# Designing an antibody against an XRE family transcriptional regulator

The target is an XRE family transcriptional regulator from Eubacteriaceae, possibly just one domain of it.

Target sequence: MRKTLIKRMIDEDITNSDLAKTIGVTERTVKNKISGELDFKLSEVLKIRNKHFPKEKIEALFEDFPDKQSDKFNTAHTCS

Starting antibody Fv, numbered sequentially along each chain: VH: QVQLQESGPGLVKPSETLSLTCAVSGYKNIDDSVWGWIRQPPGKGLEWIGSILNGLLTIYNPSLKSRVTISVDTSKNQFSLKLSSVTAADTAVYYCAGFERKNKFIINWGQGTLVTVSS VL: QSVLTQPPSVSAAPGQKVTISCSGSSSNIGSYSVSWYQQLPGTAPKLLIYDNNKRASGIPDRFSGSKSGTSATLGITGLQTGDEADYYCGTTDNSDNIVFGGGTKLEIK

This is the structural model for those sequences.
């Protein structure tokens, strides 16, 4: 579950419906991507950050929730 | 206008699970907002139980966290509360609540339902 | 024991004014907006004030709110017998908890 993304969506008043429009999927698909049942594509990550969270780092925004921190998305440190 | 209605048993035996449902009307997608539960023991103050954000992330009062589950049924536009291992201290009026997303003040309150924990 | 401190009760005559205090800390009131709720006897609470000083829809301007430092105040002028109720302040904290004051019973004598 992407807890950081959910909290940032709440702070910026961005809904699951807004993300669905931004990346061209259903609201149910957005929920499944946020929960971790489906993966985000890199293109979707870029669209979401650039449109809704332009001042935030992708690594921070798309950080997975762990009790113990493992790898935060396999390429997290390659994005600025 | 958003309306909230609690439902569930008014009497629960000690050690059992308290289970309540909140029906939301006047709102299209329950997964696009913040909902939660507040309780009030008779003659006492308000206590926040927990919230669910965007139908996904739950945040619970730390004093209750080990016993609480809040969930959403998107198809029915309902959210629910389960409180396990109840005692007489859990006797209260239970309110479902709709929160403003950003600043988390409570816009909408349900009418409240009394739940008594008794043998 | 509430996280936010309110006087247990206040009283005044019809037509007078009262203030109700709500004291917290830097981790709640000092950092986050305050709301106020009115609970008439036997009823659910309702929103009076949000974002420290904004009135909810339908709330008359004799109700007011303010915040300074780690404290908030609800002001009620032109008191009416229908204002007899319990009043609660609320806010969030640094851990995303919702926290309330213990409530203040307003008595109109």
């Amino acid at each position: 579950m992407r807890k950081t993304l959910i909290k940032r969506m709440i702070d910026e008043d961005i809904t699951n419906s807004d993300l669905a429009k931004t990346i061209g999927v259903t609201e149910r698909t957005v929920k499944n991507k946020i929960s971790g049942e489906l993966d985000f594509k890199l293109s979707e990550v870029l669209k979401i950050r650039n449109k809704h969270f332009p001042k935030e780092k992708i690594e921070a925004l798309f950080e997975d929730f762990p009790d113990k921190q493992s790898d935060k998305f396999n390429t997290a440190h390659t994005c600025s | 206008q958003v309306q909230l209605q609690e439902s569930g048993p008014g009497l629960v035996k000690p050690s059992e699970t308290l289970s309540l449902t909140c029906a939301v009307s006047g709102y299209k997608n329950i997964d696009d907002s913040v909902w939660g539960w507040i309780r009030q023991p008779p003659g006492k103050g308000l206590e926040w139980i927990g919230s669910i954000l965007n139908g996904l992330l739950t945040i619970y009062n730390p004093s209750l966290k080990s016993r609480v589950t809040i969930s959403v049924d998107t198809s029915k536009n309902q959210f629910s509360l389960k409180l396990s291992s109840v005692t007489a201290a859990d006797t209260a009026v239970y309110y479902c609540a709709g929160f403003e997303r950003k600043n988390k003040f409570i816009i909408n309150w349900g009418q409240g339902t009394l739940v008594t924990v008794s043998s | 024991q509430s996280v936010l401190t309110q006087p247990p009760s206040v009283s005044a005559a019809p037509g007078q004014k009262v203030t109700i205090s709500c004291s917290g800390s830097s981790s709640n009131i000092g950092s986050y907006s305050v709301s106020w709720y009115q609970q008439l006897p036997g009823t659910a609470p309702k929103l009076l004030i949000y974002d420290n000083n904004k009135r909810a829809s339908g709330i008359p301007d004799r109700f007011s709110g303010s915040k300074s430092g780690t404290s908030a105040t609800l002001g009620i002028t032109g008191l009416q017998t229908g204002d007899e109720a319990d009043y609660y302040c609320g806010t969030t904290d640094n851990s995303d908890n919702i926290v309330f004051g213990g409530g203040t019973k307003l008595e109109i004598k």

Every structure here, and every verdict on whether a replacement strengthens, weakens or maintains binding, comes from computation rather than measurement.

## CDR-H2 and the target's N-terminal helix

We begin with heavy L57N, in CDR-H2, and the result is a large predicted loss. In the starting baseline, this leucine rests against target K3, I6 and K7. With asparagine, the calculation cannot settle on a reliable complex, so we have no new contacts to inspect. A polar amide is probably a poor partner for an isoleucine and the hydrocarbon stems of lysines.

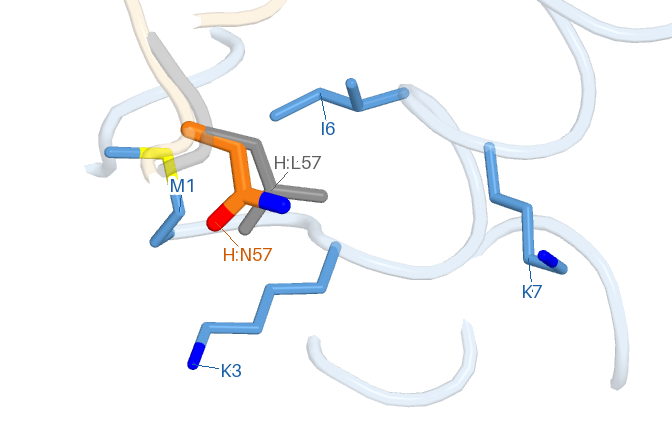
Heavy L57N near target M1, K3, I6 and K7, with the old side chain gray, the new one orange and target residues blue. Only one of the repeated predictions is pictured each time, with dashes for its possible hydrogen bonds; the text goes by what most predictions agree on, which may be fewer bonds.

## CDR-H3 and the loop around target D13

Now take heavy R101Y, in CDR-H3, which the calculation disfavors. Arginine forms a salt bridge with target D13 and hydrogen bonds to the backbone of target M9 and I14. Tyrosine trades these for packing against target I10. Heavy L53 picks up target I6, but hydrogen bonds from heavy D32 to target S17 and from the heavy N54 backbone to target N16 disappear. The rigid ring may be hard to fit without disturbing its neighbors.

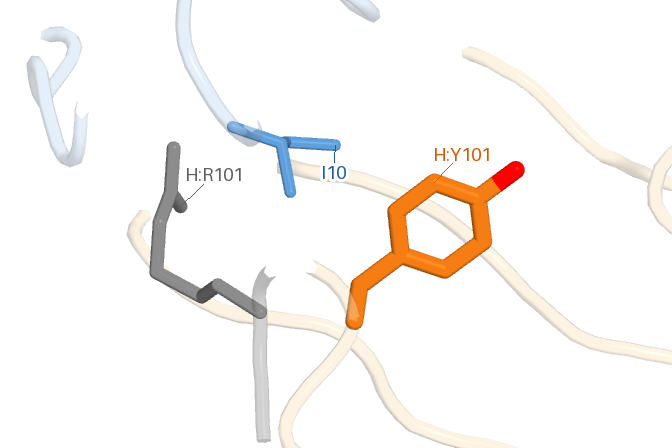
Heavy R101Y beside target I10, with the old binder superimposed on the new pose.

Heavy R101I is expected to be a much weaker binder. Arginine's polar contacts are no longer possible, and no dependable pose emerges. Isoleucine branches close to the backbone and has less reach, so being nonpolar may not be enough here.

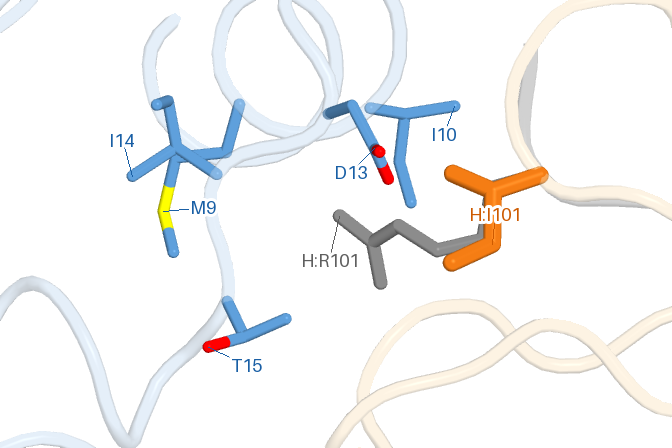
Heavy R101I overlaid on the earlier design's pose, with target M9, I10, D13, I14 and T15.

With heavy R101T we get a predicted loss. Threonine only grazes target I10 and D13, and the antibody shifts. Heavy V34 now meets target I10, and heavy N54 exchanges its backbone hydrogen bond to target N16 for a side-chain one, while heavy D32 lets go of target S17. Threonine seems too short to take over from arginine, which stays in the baseline.

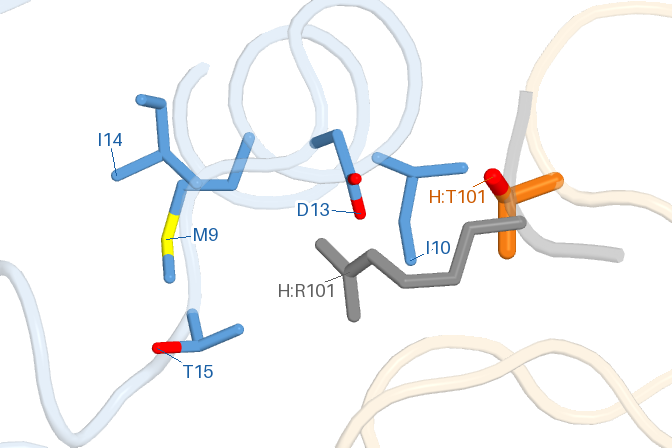
Heavy R101T among target M9, I10, D13, I14 and T15.

## CDR-H1 and target K31

The next design, heavy D31Q in CDR-H1, is disfavored. Aspartate lies against target K31 and forms a salt bridge with it. Glutamine keeps the backbone hydrogen bond to target N16 but leaves the lysine and bonds to target E27 instead. Next door, heavy D32 loses its hold on the target S17 backbone. The new hydrogen bond apparently does not make up for the charge pair.

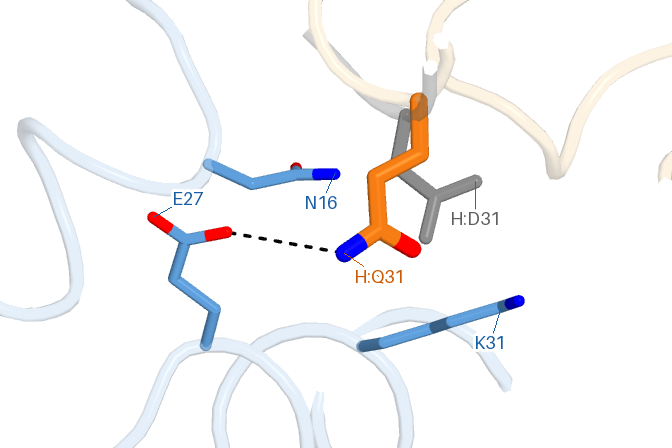
Heavy D31Q with target N16, E27 and K31.

## The leucines of CDR-H2

Back in CDR-H2, heavy L57Y gives a predicted loss. Tyrosine lies against target K3, I6 and K7, just as leucine does, so the contacts do not explain the difference. Alongside the asparagine design, it suggests that this surface prefers a medium-sized aliphatic side chain.

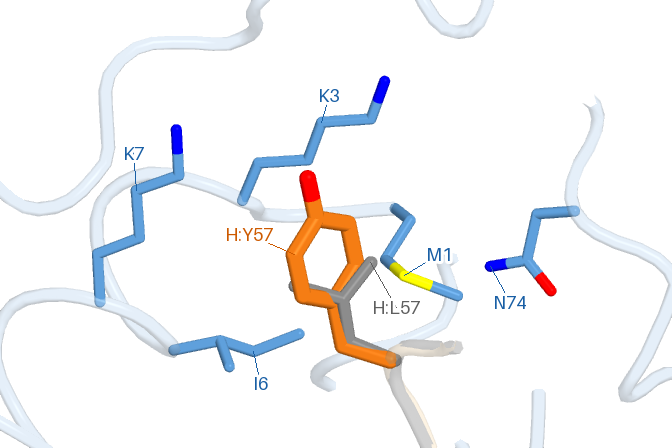
Heavy L57Y with target M1, K3, I6, K7 and N74, the old binder superimposed on the new pose.

One position over, heavy L56A is expected to be a weaker binder. Leucine nestles among target M1, I6, K31 and I34, whereas alanine merely brushes M1 and I6. A methyl group presumably leaves too much of this nonpolar patch uncovered. Both leucines stay.

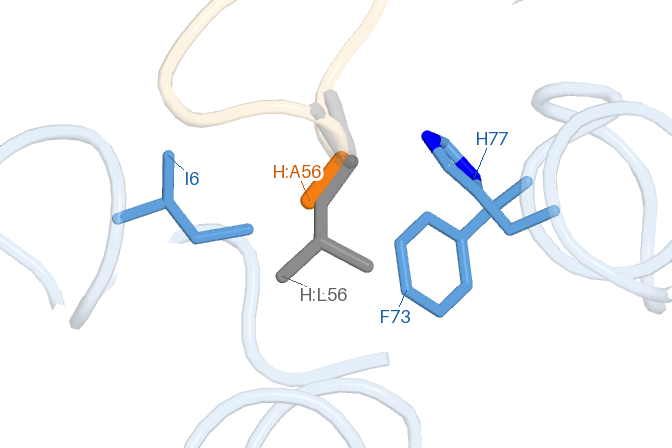
Heavy L56A with target I6, F73 and H77, the old binder superimposed on the new pose.

## CDR-H1 and target N16, S17 and E27

Consider heavy D32N, in CDR-H1, which the calculation favors. Aspartate sits against target T15 and hydrogen bonds to the backbone of target N16 and S17 and to the S17 side chain. But it also brings a negative charge close to target E27. Asparagine, nearly the same shape, keeps those contacts and donates a hydrogen bond to E27. The likely benefit is that a repulsion becomes an attraction. This design is our new baseline.

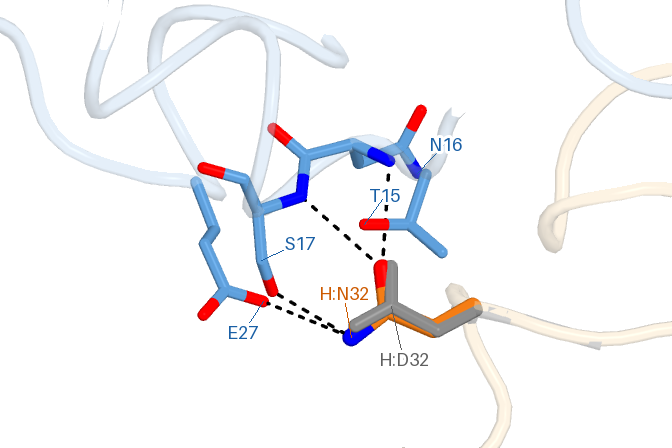
Heavy D32N with target T15, N16, S17 and E27.

## CDR-H3 and target I10 through T15

Heavy K102R, in CDR-H3, leaves predicted binding about the same. Lysine makes only glancing contact with target I10 and D11. Arginine hydrogen bonds to the D11 backbone and leans on target D13, while heavy L57 loses a contact that it makes with target M1 in this baseline. Added contacts, then, need not mean a predicted gain, and we keep lysine.

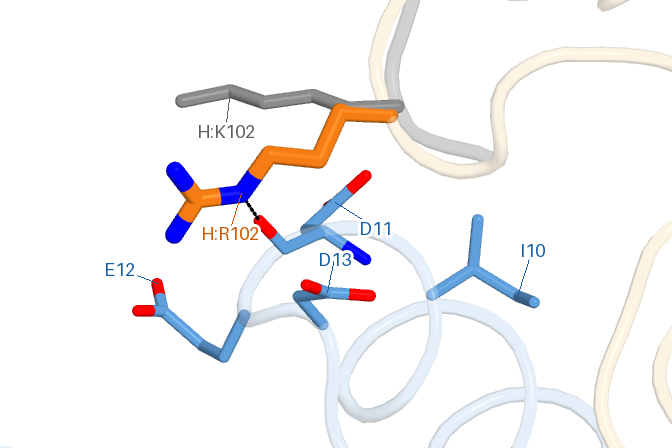
Heavy K102R with target I10, D11, E12 and D13.

Heavy R101K comes out as a predicted loss. Lysine preserves the salt bridge to target D13, but gives up arginine's hydrogen bonds to the M9 and I14 backbone and its packing on I10 in the current baseline. Heavy N32 also loses its bonds to target E27 and the backbone of target N16 and S17. We can infer that positive charge alone does not satisfy this site.

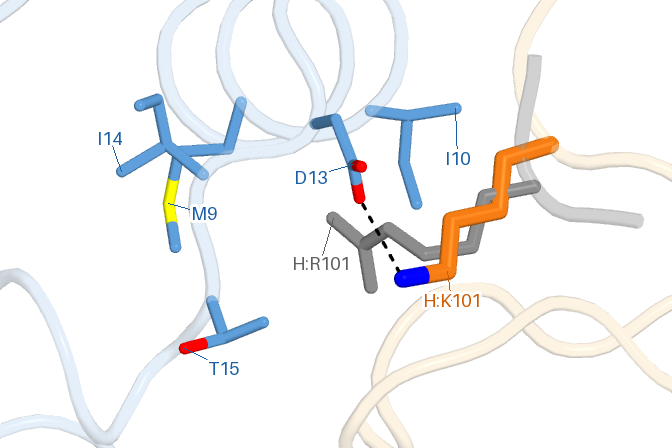
Heavy R101K among target M9, I10, D13, I14 and T15.

Heavy R101M is expected to be a stronger binder. Methionine gives up the salt bridge and the backbone hydrogen bonds, and instead lies along target I10, D13 and T15. Heavy N54 gains a hydrogen bond to the target I14 backbone, and heavy L57 slips off target M1.

Why methionine? Isoleucine and threonine are short and branched, tyrosine is bulky and rigid, and lysine ends in a charge while packing little here. A long, flexible, nonpolar chain plausibly follows this surface without the cost of stripping water from a charge. Methionine joins heavy N32 in the baseline.

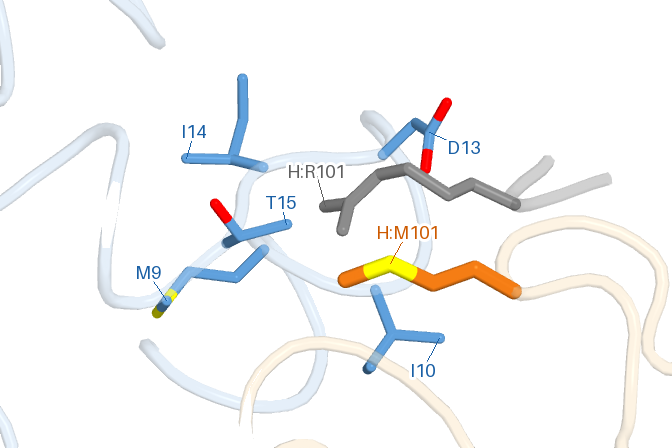
Heavy R101M among target M9, I10, D13, I14 and T15.

## Along the CDR-H2 loop

Heavy G55K is strongly disfavored by the calculation. The glycine backbone hydrogen bonds to target K31, and with lysine in its place no trustworthy complex is found. A side chain could crowd this close approach, strain the loop or repel K31, and this design cannot tell us which.

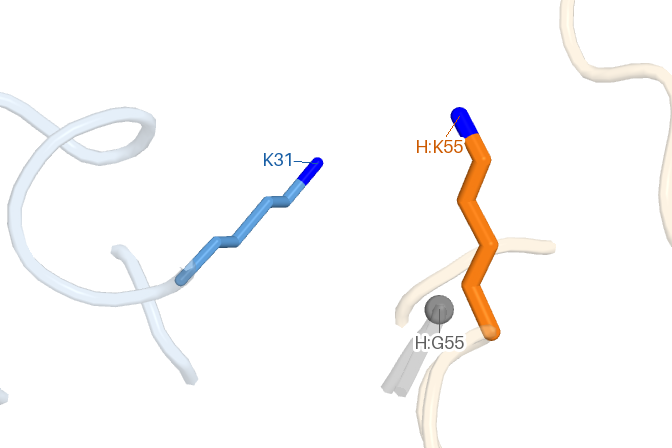
Heavy G55K beside target K31.

For heavy T58Q, the prediction is essentially unchanged. Neither threonine nor glutamine makes lasting contact with the target, which probably explains the indifference. Threonine remains.

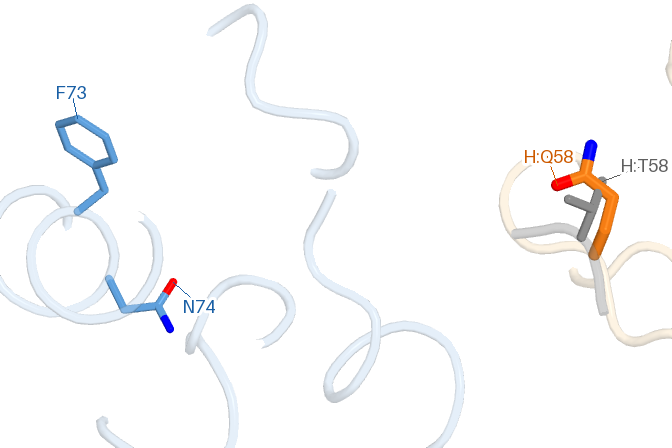
Heavy T58Q with target F73 and N74.

Heavy N54L brings a large predicted gain. Asparagine's side chain hydrogen bonds to the target I14 backbone. Leucine drops that bond and settles against target M9 and I10, while its own backbone still bonds to target N16. Covering these nonpolar side chains appears to be worth much more than the lost polar contact. We carry leucine into the baseline.

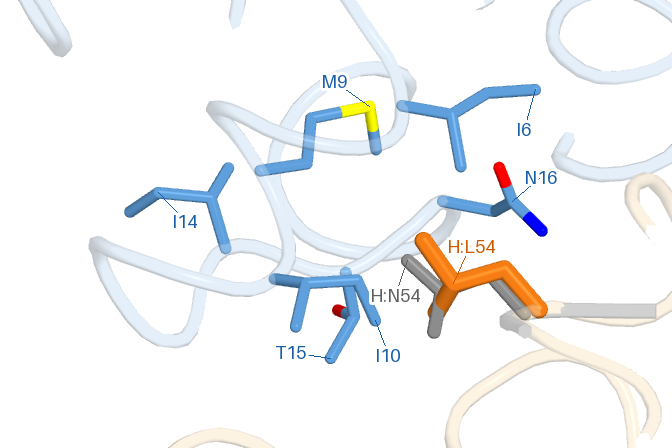
Heavy N54L with target I6, M9, I10, I14, T15 and N16.

## CDR-H1 beside target T15

Heavy N32T is expected to be a far weaker binder. Threonine still touches target T15, but asparagine's hydrogen bonds to target E27 and the backbone of target N16 and S17 are gone. Removing aspartate's charge is therefore probably only part of the story at this position: the amide's reach and its ability to both donate and accept seem to matter too.

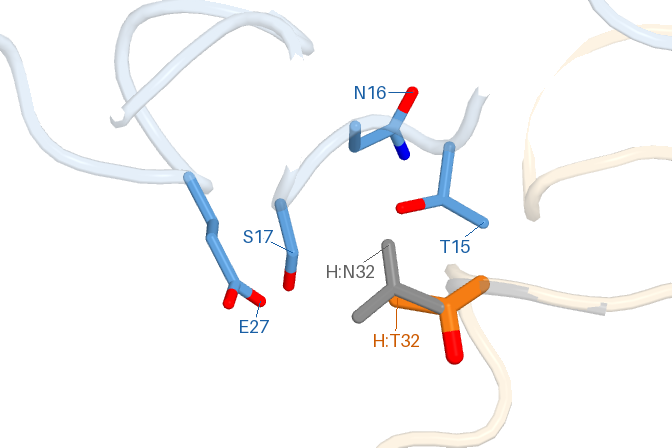
Heavy N32T with target T15, N16, S17 and E27.

## The interface as a whole

The best design carries heavy D32N, N54L and R101M. It is expected to be a much stronger binder than the start, and its interface is modelled with confidence.

Final sequence: VH: QVQLQESGPGLVKPSETLSLTCAVSGYKNIDNSVWGWIRQPPGKGLEWIGSILLGLLTIYNPSLKSRVTISVDTSKNQFSLKLSSVTAADTAVYYCAGFEMKNKFIINWGQGTLVTVSS VL: QSVLTQPPSVSAAPGQKVTISCSGSSSNIGSYSVSWYQQLPGTAPKLLIYDNNKRASGIPDRFSGSKSGTSATLGITGLQTGDEADYYCGTTDNSDNIVFGGGTKLEIK

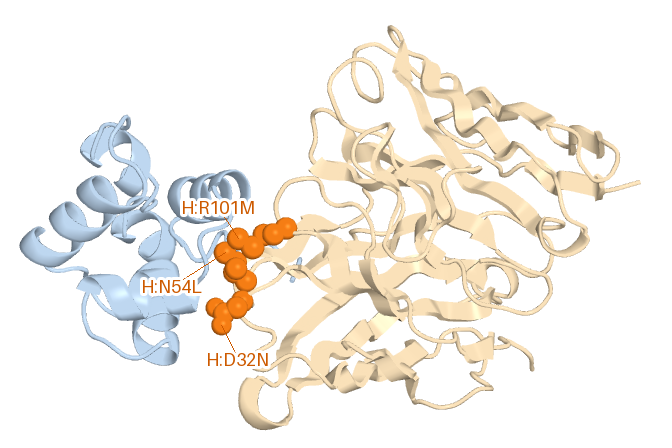
The whole final complex, with the target pale blue, the binder pale orange and side chains that differ from the start as orange spheres.

So what does this target want? The predictions favor aliphatic coverage of its N-terminal region. Heavy L54 covers target M9 and I10, with heavy L53 also on I10. Heavy L56 spans target M1, I6, K31, I34 and S35, and heavy L57 meets target K3 and I6. At heavy 101, they favor long, flexible methionine across target I10, D13, I14 and T15.

Beside that surface, they favor precisely matched polar groups: aspartate at heavy 31 for target K31, and asparagine at heavy 32 for target E27 and the N16 and S17 backbone. Glycine is preferred at heavy 55, where the antibody's backbone approaches target K31. Heavy 58 and 102 tolerate the replacements tried.

The calculations argue against a negative charge next to target E27, threonine at heavy 32, neutralizing heavy 31, lysine at heavy 55, shrinking heavy 56, and an amide or aromatic ring at heavy 57. At heavy 101, they disfavor short branched side chains, tyrosine and lysine, even though lysine keeps the salt bridge.